# Reshaping a minibinder for a YCII-related protein

The starting design is a 93-residue minibinder that rests its second and third helices, and the loop between them, against a YCII-related domain-containing protein from Gammaproteobacteria.

Target sequence: MKYMLLIYNNPEQQPAYGTPEFETMMAGFFAANEKMKSDGVLVDGESLKEPQTATSVRIKAGKTETMDGPFAETREYLGGYYVVDVPDEESAIKYAEMIPSATFGTIEVRAMMDYNPAG

Starting binder: SSRAYFRLLLEEFREADEREREAIRPFIREALKIARGFGVLPEIDPDDDEALLEVAANNLSVFKEYAPSFVEDPELLRLILRIFDRVEEIARR

The predicted pose of the binder on its target:
Amino acid sequence: MKYMLLIYNNPEQQPAYGTPEFETMMAGFFAANEKMKSDGVLVDGESLKEPQTATSVRIKAGKTETMDGPFAETREYLGGYYVVDVPDEESAIKYAEMIPSATFGTIEVRAMMDYNPAG
Amino acid sequence: SSRAYFRLLLEEFREADEREREAIRPFIREALKIARGFGVLPEIDPDDDEALLEVAANNLSVFKEYAPSFVEDPELLRLILRIFDRVEEIARR
């Protein structure tokens, strides 16, 4: 079953760039990525540009509206995602726990729809 | 000091042949793709070699440790690690 791991960052809680704590955090991201790859569960993953580069779009009364920035205003911002193919949600949560954003932000684990079910 | 790593890495990169430069760029870009998804690094123009090398130099131990995860070609991996090892040795003085 495929799960999306949505990575939300909180810049106020992260180690500062240029510190030993930051280097440890970076190694944690590399280790999580390597573990998912070596276990053969990593289906997809991408990082996003900074949230201030986003444009939000909606249609209201038949007219397109655009707004600068992400749709949700929060202290935690979507920074990227992984897709993992694992047996169950508990397995997906264990991979999410390895990502440093689980400590300094939040990882949202959500099952992906299967449009080709066997039944 | 440890801040000399960037100057040395930049010198090695500029003196490298095109094959060596084309081994280093994709490695750093792929590693930064992983790190940037977490908002932990400043946005880096992937065509700005100095910016790429500065991040690698500031985190040289981590980039060296995880290079095998990002570089499939064993010959290219050896080239990258040799450059990093040389930078560390010169900086250690």

Binder I34, V62, Y66 and F70 gather around F30 on a target helix. In the binder's loop, F38 reaches target strand residues I7 and Y82. Binder K33 and E43 form salt bridges with target E46 and K49, respectively.

All structures and binding effects here are model predictions, not experimental findings. Each trial alters the reference, meaning the best design so far.

## The connecting loop and its flanking helices

Problem 1. Would E43D and V62W together be worth keeping?

Solution. No, predicted binding declines sharply, and the starting design remains the reference. E43 paired with target K49, and V62 lay against target E23, A27 and F30. The variant cannot be placed reliably. Tryptophan may be too bulky, though the shorter aspartate could also contribute.

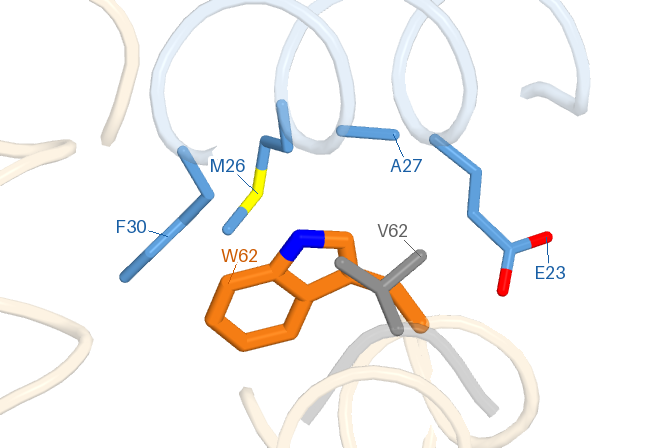
V62W beside target E23, M26, A27 and F30, with the old side chain gray, the new one orange and target residues blue. Throughout, dashed lines are the polar contacts of just the one model drawn; a bond that most other predictions lack is treated as absent in the text.

Problem 2. How do K33R and F38G affect the bound state?

Solution. The modelled complex is stabilised, and both substitutions enter the reference. Arginine keeps the salt bridge to target E46 and adds a hydrogen bond to the target's G45 backbone. Glycine gives up packing against target I7, F29 and Y82, but its flexibility may let the loop settle differently.

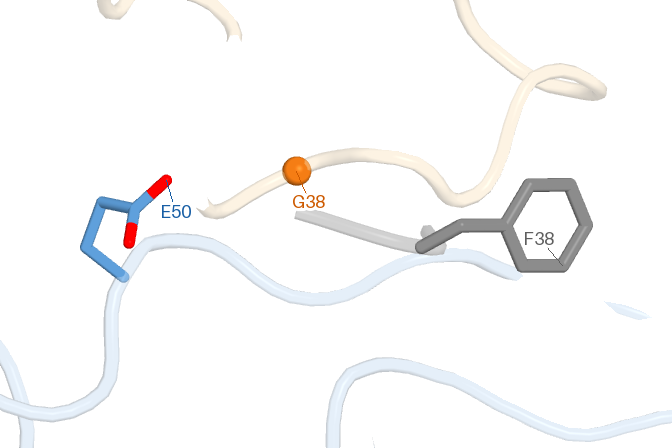
F38G near target E50, with the old binder laid onto the new pose.

Problem 3. Does the variant with A31G and V62A lose affinity?

Solution. No, it gains predicted affinity and becomes the reference. Position 31 now only grazes target F30, while A62 still meets target A27 and F30 and forms a backbone hydrogen bond to target E23. Binder R36 gains packing against target G45, G80 and Y82. Smaller side chains may allow closer seating.

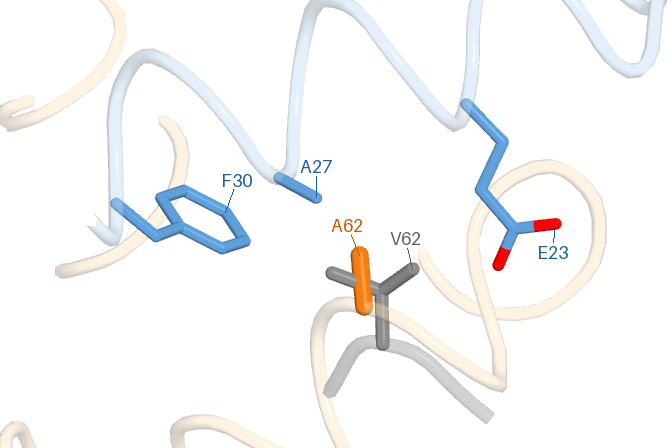
V62A beside target E23, A27 and F30.

Problem 4. Is combining P42K, E43N and N58A favourable or unfavourable?

Solution. Favourable for predicted binding, so all three are carried forward. Position 42 moves from target Y17 to target E50, and A58 still touches target Y17 without the former hydrogen bond. N43 gives up the salt bridge to target K49 but removes a negative charge beside target E50, plausibly easing repulsion.

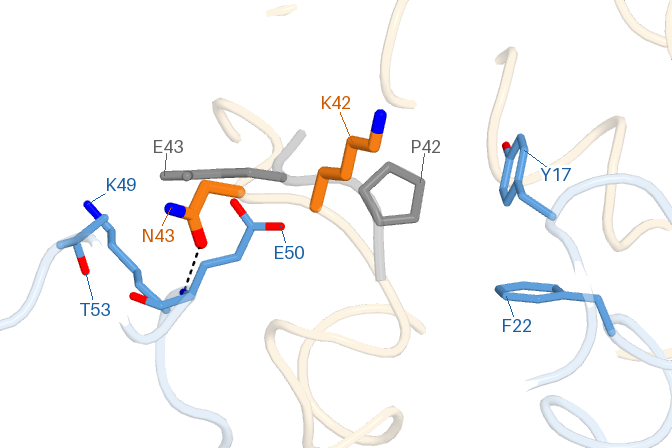
E43N and P42K with target Y17, F22, K49, E50 and T53.

## Facing the target's helical surface

Problem 5. Say we introduce V55I and N59L. Gain, loss or no real change?

Solution. A large predicted loss, so neither is kept. V55 only brushed target Y17, whereas N59 nestled against target F22 and M26. No dependable pose emerges, although leucine might seem a natural partner for those hydrophobic residues.

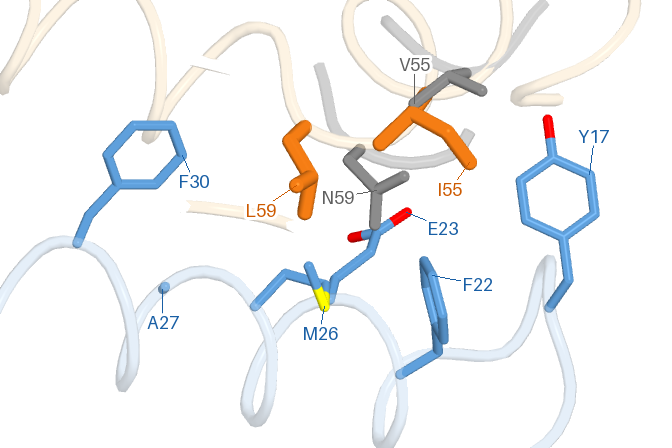
N59L and V55I near target Y17, F22, E23 and M26.

Problem 6. Would L60R with A62N be worth adopting?

Solution. No, computed binding falls steeply. Position 60 loses its backbone hydrogen bond to target E23, and binder R36 loses bonds to the target backbone at E46 and Y81. N62 retains alanine's partners, so the damage may come from a shift in seating.

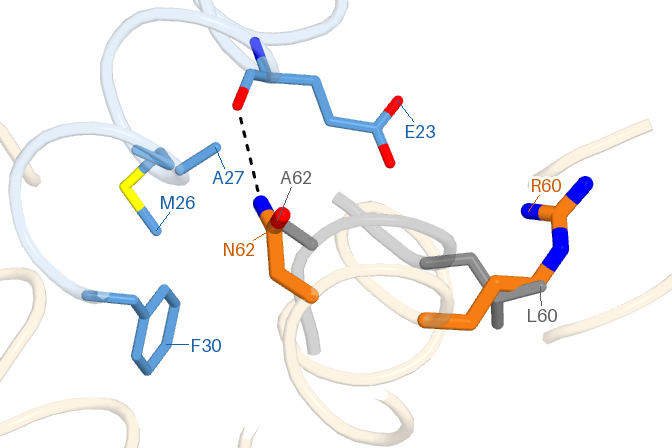
A62N and L60R near target E23, M26, A27 and F30.

Problem 7. What do I34F and N43Y do to the bound state?

Solution. It is greatly destabilised in the model, and both are dropped. I34 fitted against target F29, F30 and N33, while N43 bonded to the target's E50 backbone. Either aromatic ring might crowd its site, but there is no trustworthy pose to inspect.

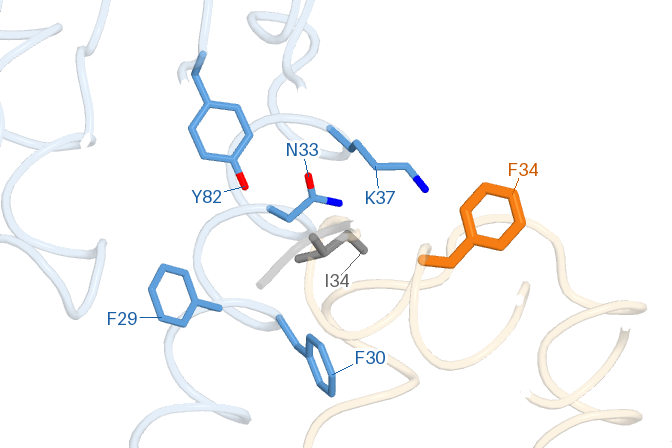
I34F laid onto the earlier design's pose, near target F29, F30 and N33.

Problem 8. Do N59H and S61N cost affinity?

Solution. Yes, much predicted affinity is lost, and the reference stands. H59 keeps target F22 and M26 and adds a hydrogen bond to target E23. However, binder positions 60 and 61 lose their backbone bonds to that glutamate, apparently a poor exchange.

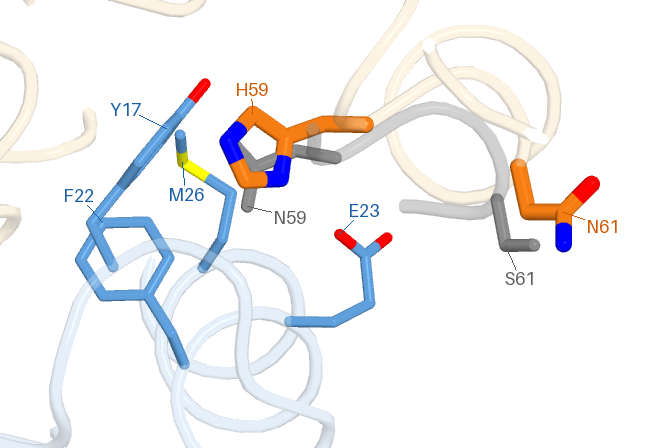
N59H and S61N beside target Y17, F22, E23 and M26.

Problem 9. State whether A35G with E54D is favourable or unfavourable.

Solution. Strongly unfavourable in the prediction, so neither is retained. A35 touched target M26, and E54 skimmed target Y17. The variant has no convincing placement, perhaps because glycine removes a packing methyl group or aspartate weakens the third helix.

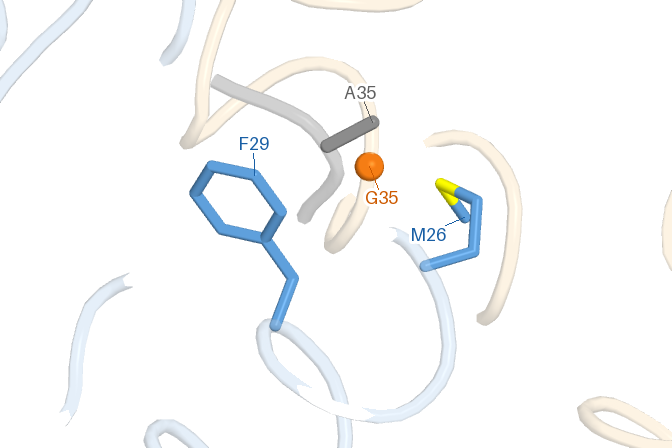
A35G beside target M26 and F29.

## Across the target's strands and neighbouring helix

Problem 10. Suppose we make R36L and N43Q. Gain, loss or no real change?

Solution. A large computed loss, leaving the reference as it is. R36 hydrogen-bonded to the target backbone at G45, E46 and Y81. Leucine preserves much of the packing, but its side chain cannot donate those bonds. Q43 also loses target E50, so the blame may be shared.

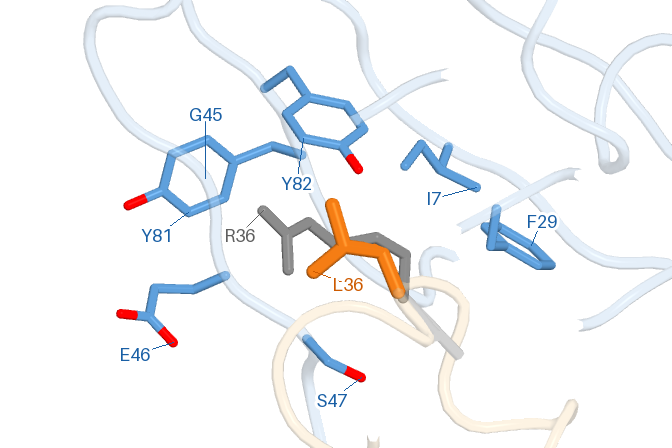
R36L among target I7, F29, G45, E46, S47, Y81 and Y82.

Problem 11. Would N59I alone be worth keeping?

Solution. No, predicted binding drops severely. N59 rested against target F22 and M26, and replacing it is enough to leave no reliable pose. Asparagine's compact, polar shape probably matters more here than added hydrophobicity.

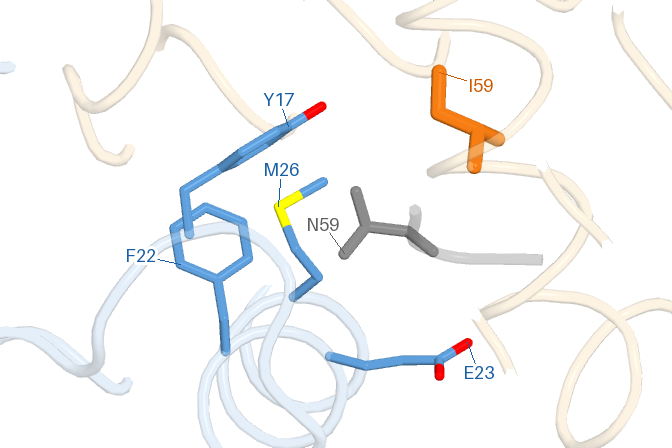
N59I laid onto the earlier design's pose, near target Y17, F22, E23 and M26.

Problem 12. How would you characterise the joint impact of G38A, N43Q and A62E?

Solution. The modelled complex is heavily destabilised, and none is adopted. G38 had no lasting contact, N43 met target K49 and E50, and A62 bonded through its backbone to target E23. The new glutamate could repel that acidic residue, though the variant's placement is too uncertain to tell.

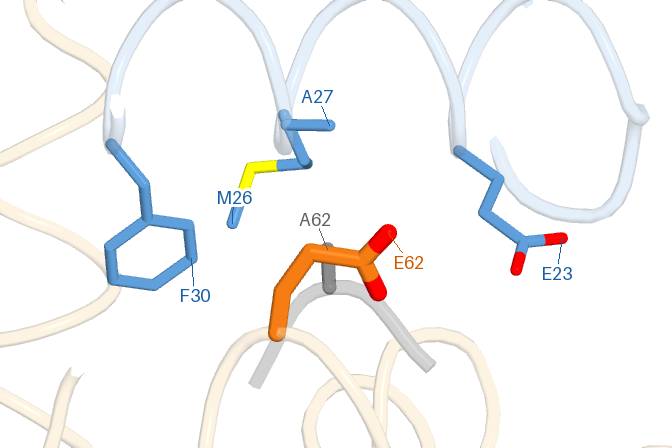
A62E beside target E23, M26, A27 and F30.

Problem 13. Does the variant carrying R33L and E54I lose affinity?

Solution. Yes, a great deal by prediction, so it is set aside. E54 scarcely reached target Y17, but R33 supplied a salt bridge to target E46 and a bond to the target's G45 backbone. Leucine's side chain offers neither, which may explain why no credible pose appears.

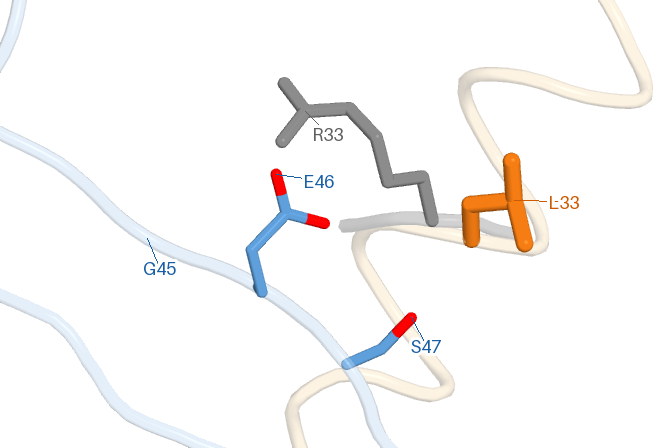
R33L beside target G45, E46 and S47.

Problem 14. Are L32V and R36V together favourable or unfavourable?

Solution. Very unfavourable for computed binding, and both are discarded. Position 32 loses only a glancing contact with target S47, while V36 retains just that serine from arginine's broad network. As with R36L, a shorter, nonpolar side chain seems ill suited to the target's strands.

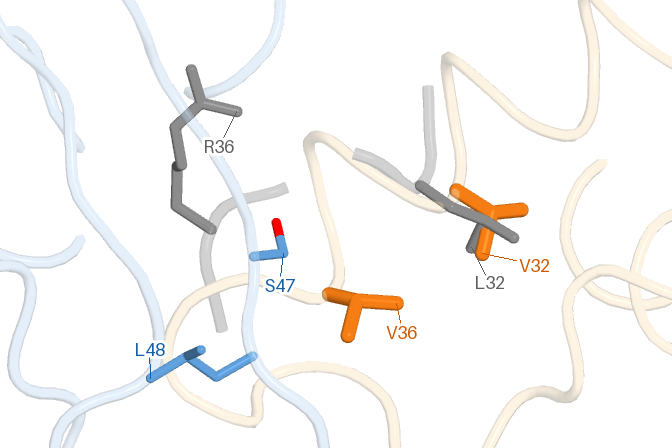
R36V and L32V near target S47 and L48, with the old binder laid onto the new pose.

## The hydrophobic patch and beyond

Problem 15. Say we engineer in F63N. Gain, loss or no real change?

Solution. A large predicted loss, so F63 stays. Its ring lay against target F30, and the variant finds no secure pose. A small polar amide probably cannot replace that aromatic packing, and may also unsettle the binder's fold.

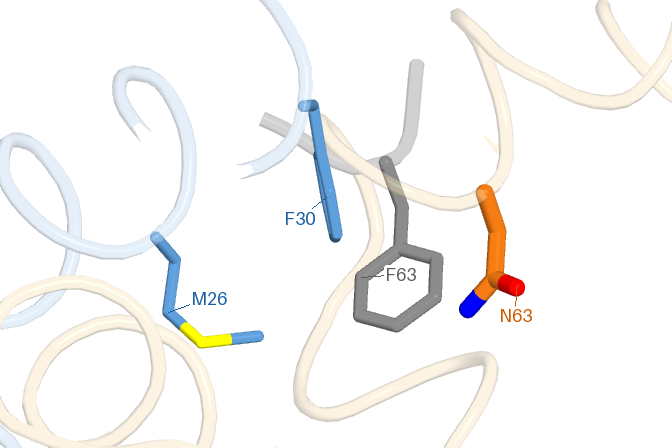
F63N laid onto the earlier design's pose, near target M26 and F30.

Problem 16. Would I34L with L41K be worth keeping?

Solution. No, predicted binding declines. L34 holds target F30 and N33 but loses target F29. K41 keeps target Y17 while losing target F22 and M26, a greasy surface that presumably suits leucine better than charged lysine.

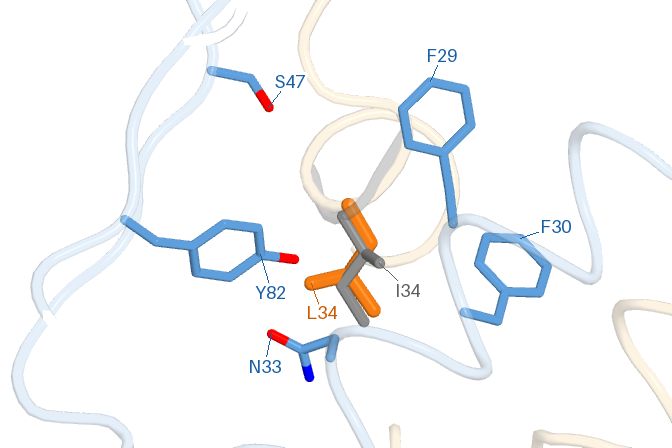
I34L among target F29, F30, N33, S47 and Y82.

Problem 17. How do I34L, A35V and G39K affect the bound state?

Solution. Its predicted stability is essentially unaltered, and the reference stays. L34 again loses target F29, but V35 picks it up, possibly compensating, and K39 reaches target E50. Tolerance of I34L here suggests, without proving, that L41K drove the previous decline.

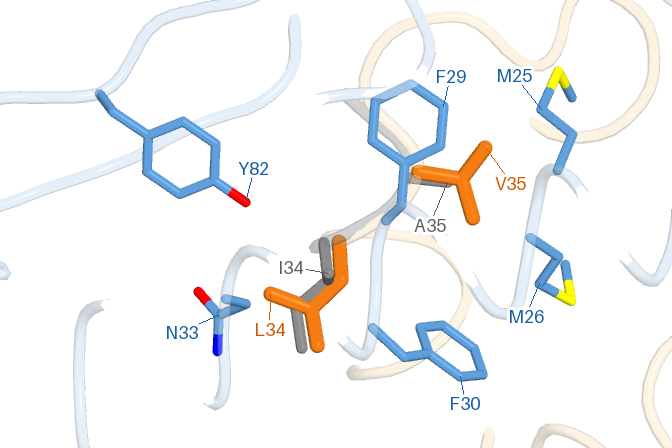
I34L and A35V near target M26, F29, F30 and N33.

Problem 18. Does the Y5R variant lose affinity?

Solution. No, it gains predicted affinity and becomes the reference. Position 5, in the first helix, makes no persistent target contact before or after. Elsewhere, binder A35 gains target F29 as binder R36 releases it, and binder G39 and K42 gain hydrogen bonds to target E50 and S47, respectively. The effect appears indirect, and the contacts do not reveal its route.

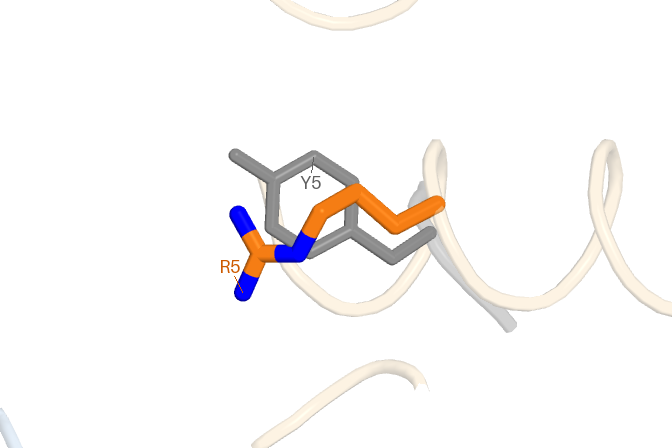
Y5R, with no target residue close enough to be drawn.

Problem 19. State whether N59Q with S69A is favourable or unfavourable.

Solution. Strongly unfavourable for modelled binding, so neither is kept. Q59 retains target F22 and M26 and adds target E23, while position 69 loses its backbone bond to target K37. Binder G38 and G39 also lose bonds to target Q14 and E50, suggesting that the disturbance spreads to the loop.

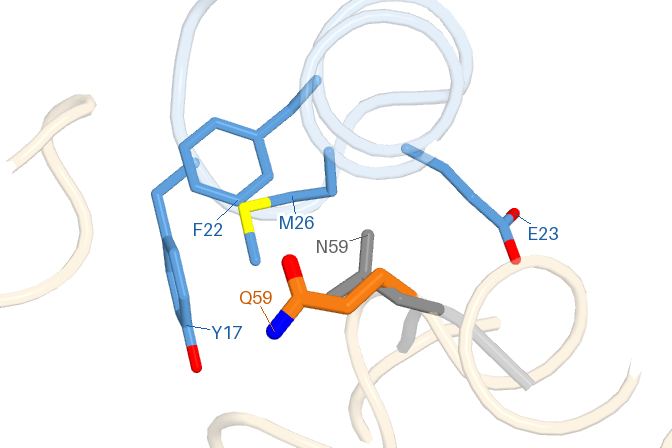
N59Q beside target Y17, F22, E23 and M26.

## The whole interface

The best design comes from trial 18 and carries Y5R, A31G, K33R, F38G, P42K, E43N, N58A and V62A. It is predicted to bind far better than the start, with a confidently modelled interface.

Final binder: SSRARFRLLLEEFREADEREREAIRPFIREGLRIARGGGVLKNIDPDDDEALLEVAAANLSAFKEYAPSFVEDPELLRLILRIFDRVEEIARR

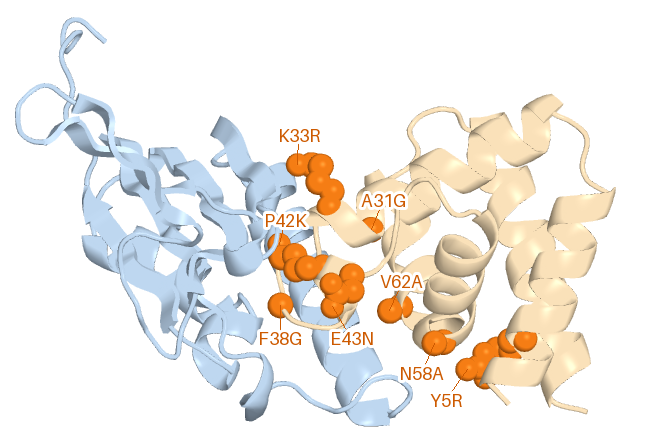
The final complex, with the target pale blue, the binder pale orange and side chains that differ from the start as orange spheres.

The predictions favour hydrophobic cover for target F22, M26, F29 and F30, supplied by binder I34, A35, V40, L41, F63, Y66 and F70. Along the target's strands they favour long, positively charged hydrogen-bond donors: binder R33 pairs with target E46, and binder R33, R36 and K42 all bond to the target backbone.

In the binder's third helix, asparagine is preferred at 59 and small alanine at 62, with the backbone of 60 to 62 engaging target E23. Glycine at binder position 38 and neutral asparagine at 43 also accompany gains, though only R5, away from the interface, showed its benefit in isolation.

The predictions argue against isoleucine at binder position 59 and asparagine at 63. Less certainly, because these substitutions came in combinations, they discourage other replacements at 59, aliphatic residues at 33 or 36, lysine at 41, aromatic bulk at 34, and large or acidic side chains at 62.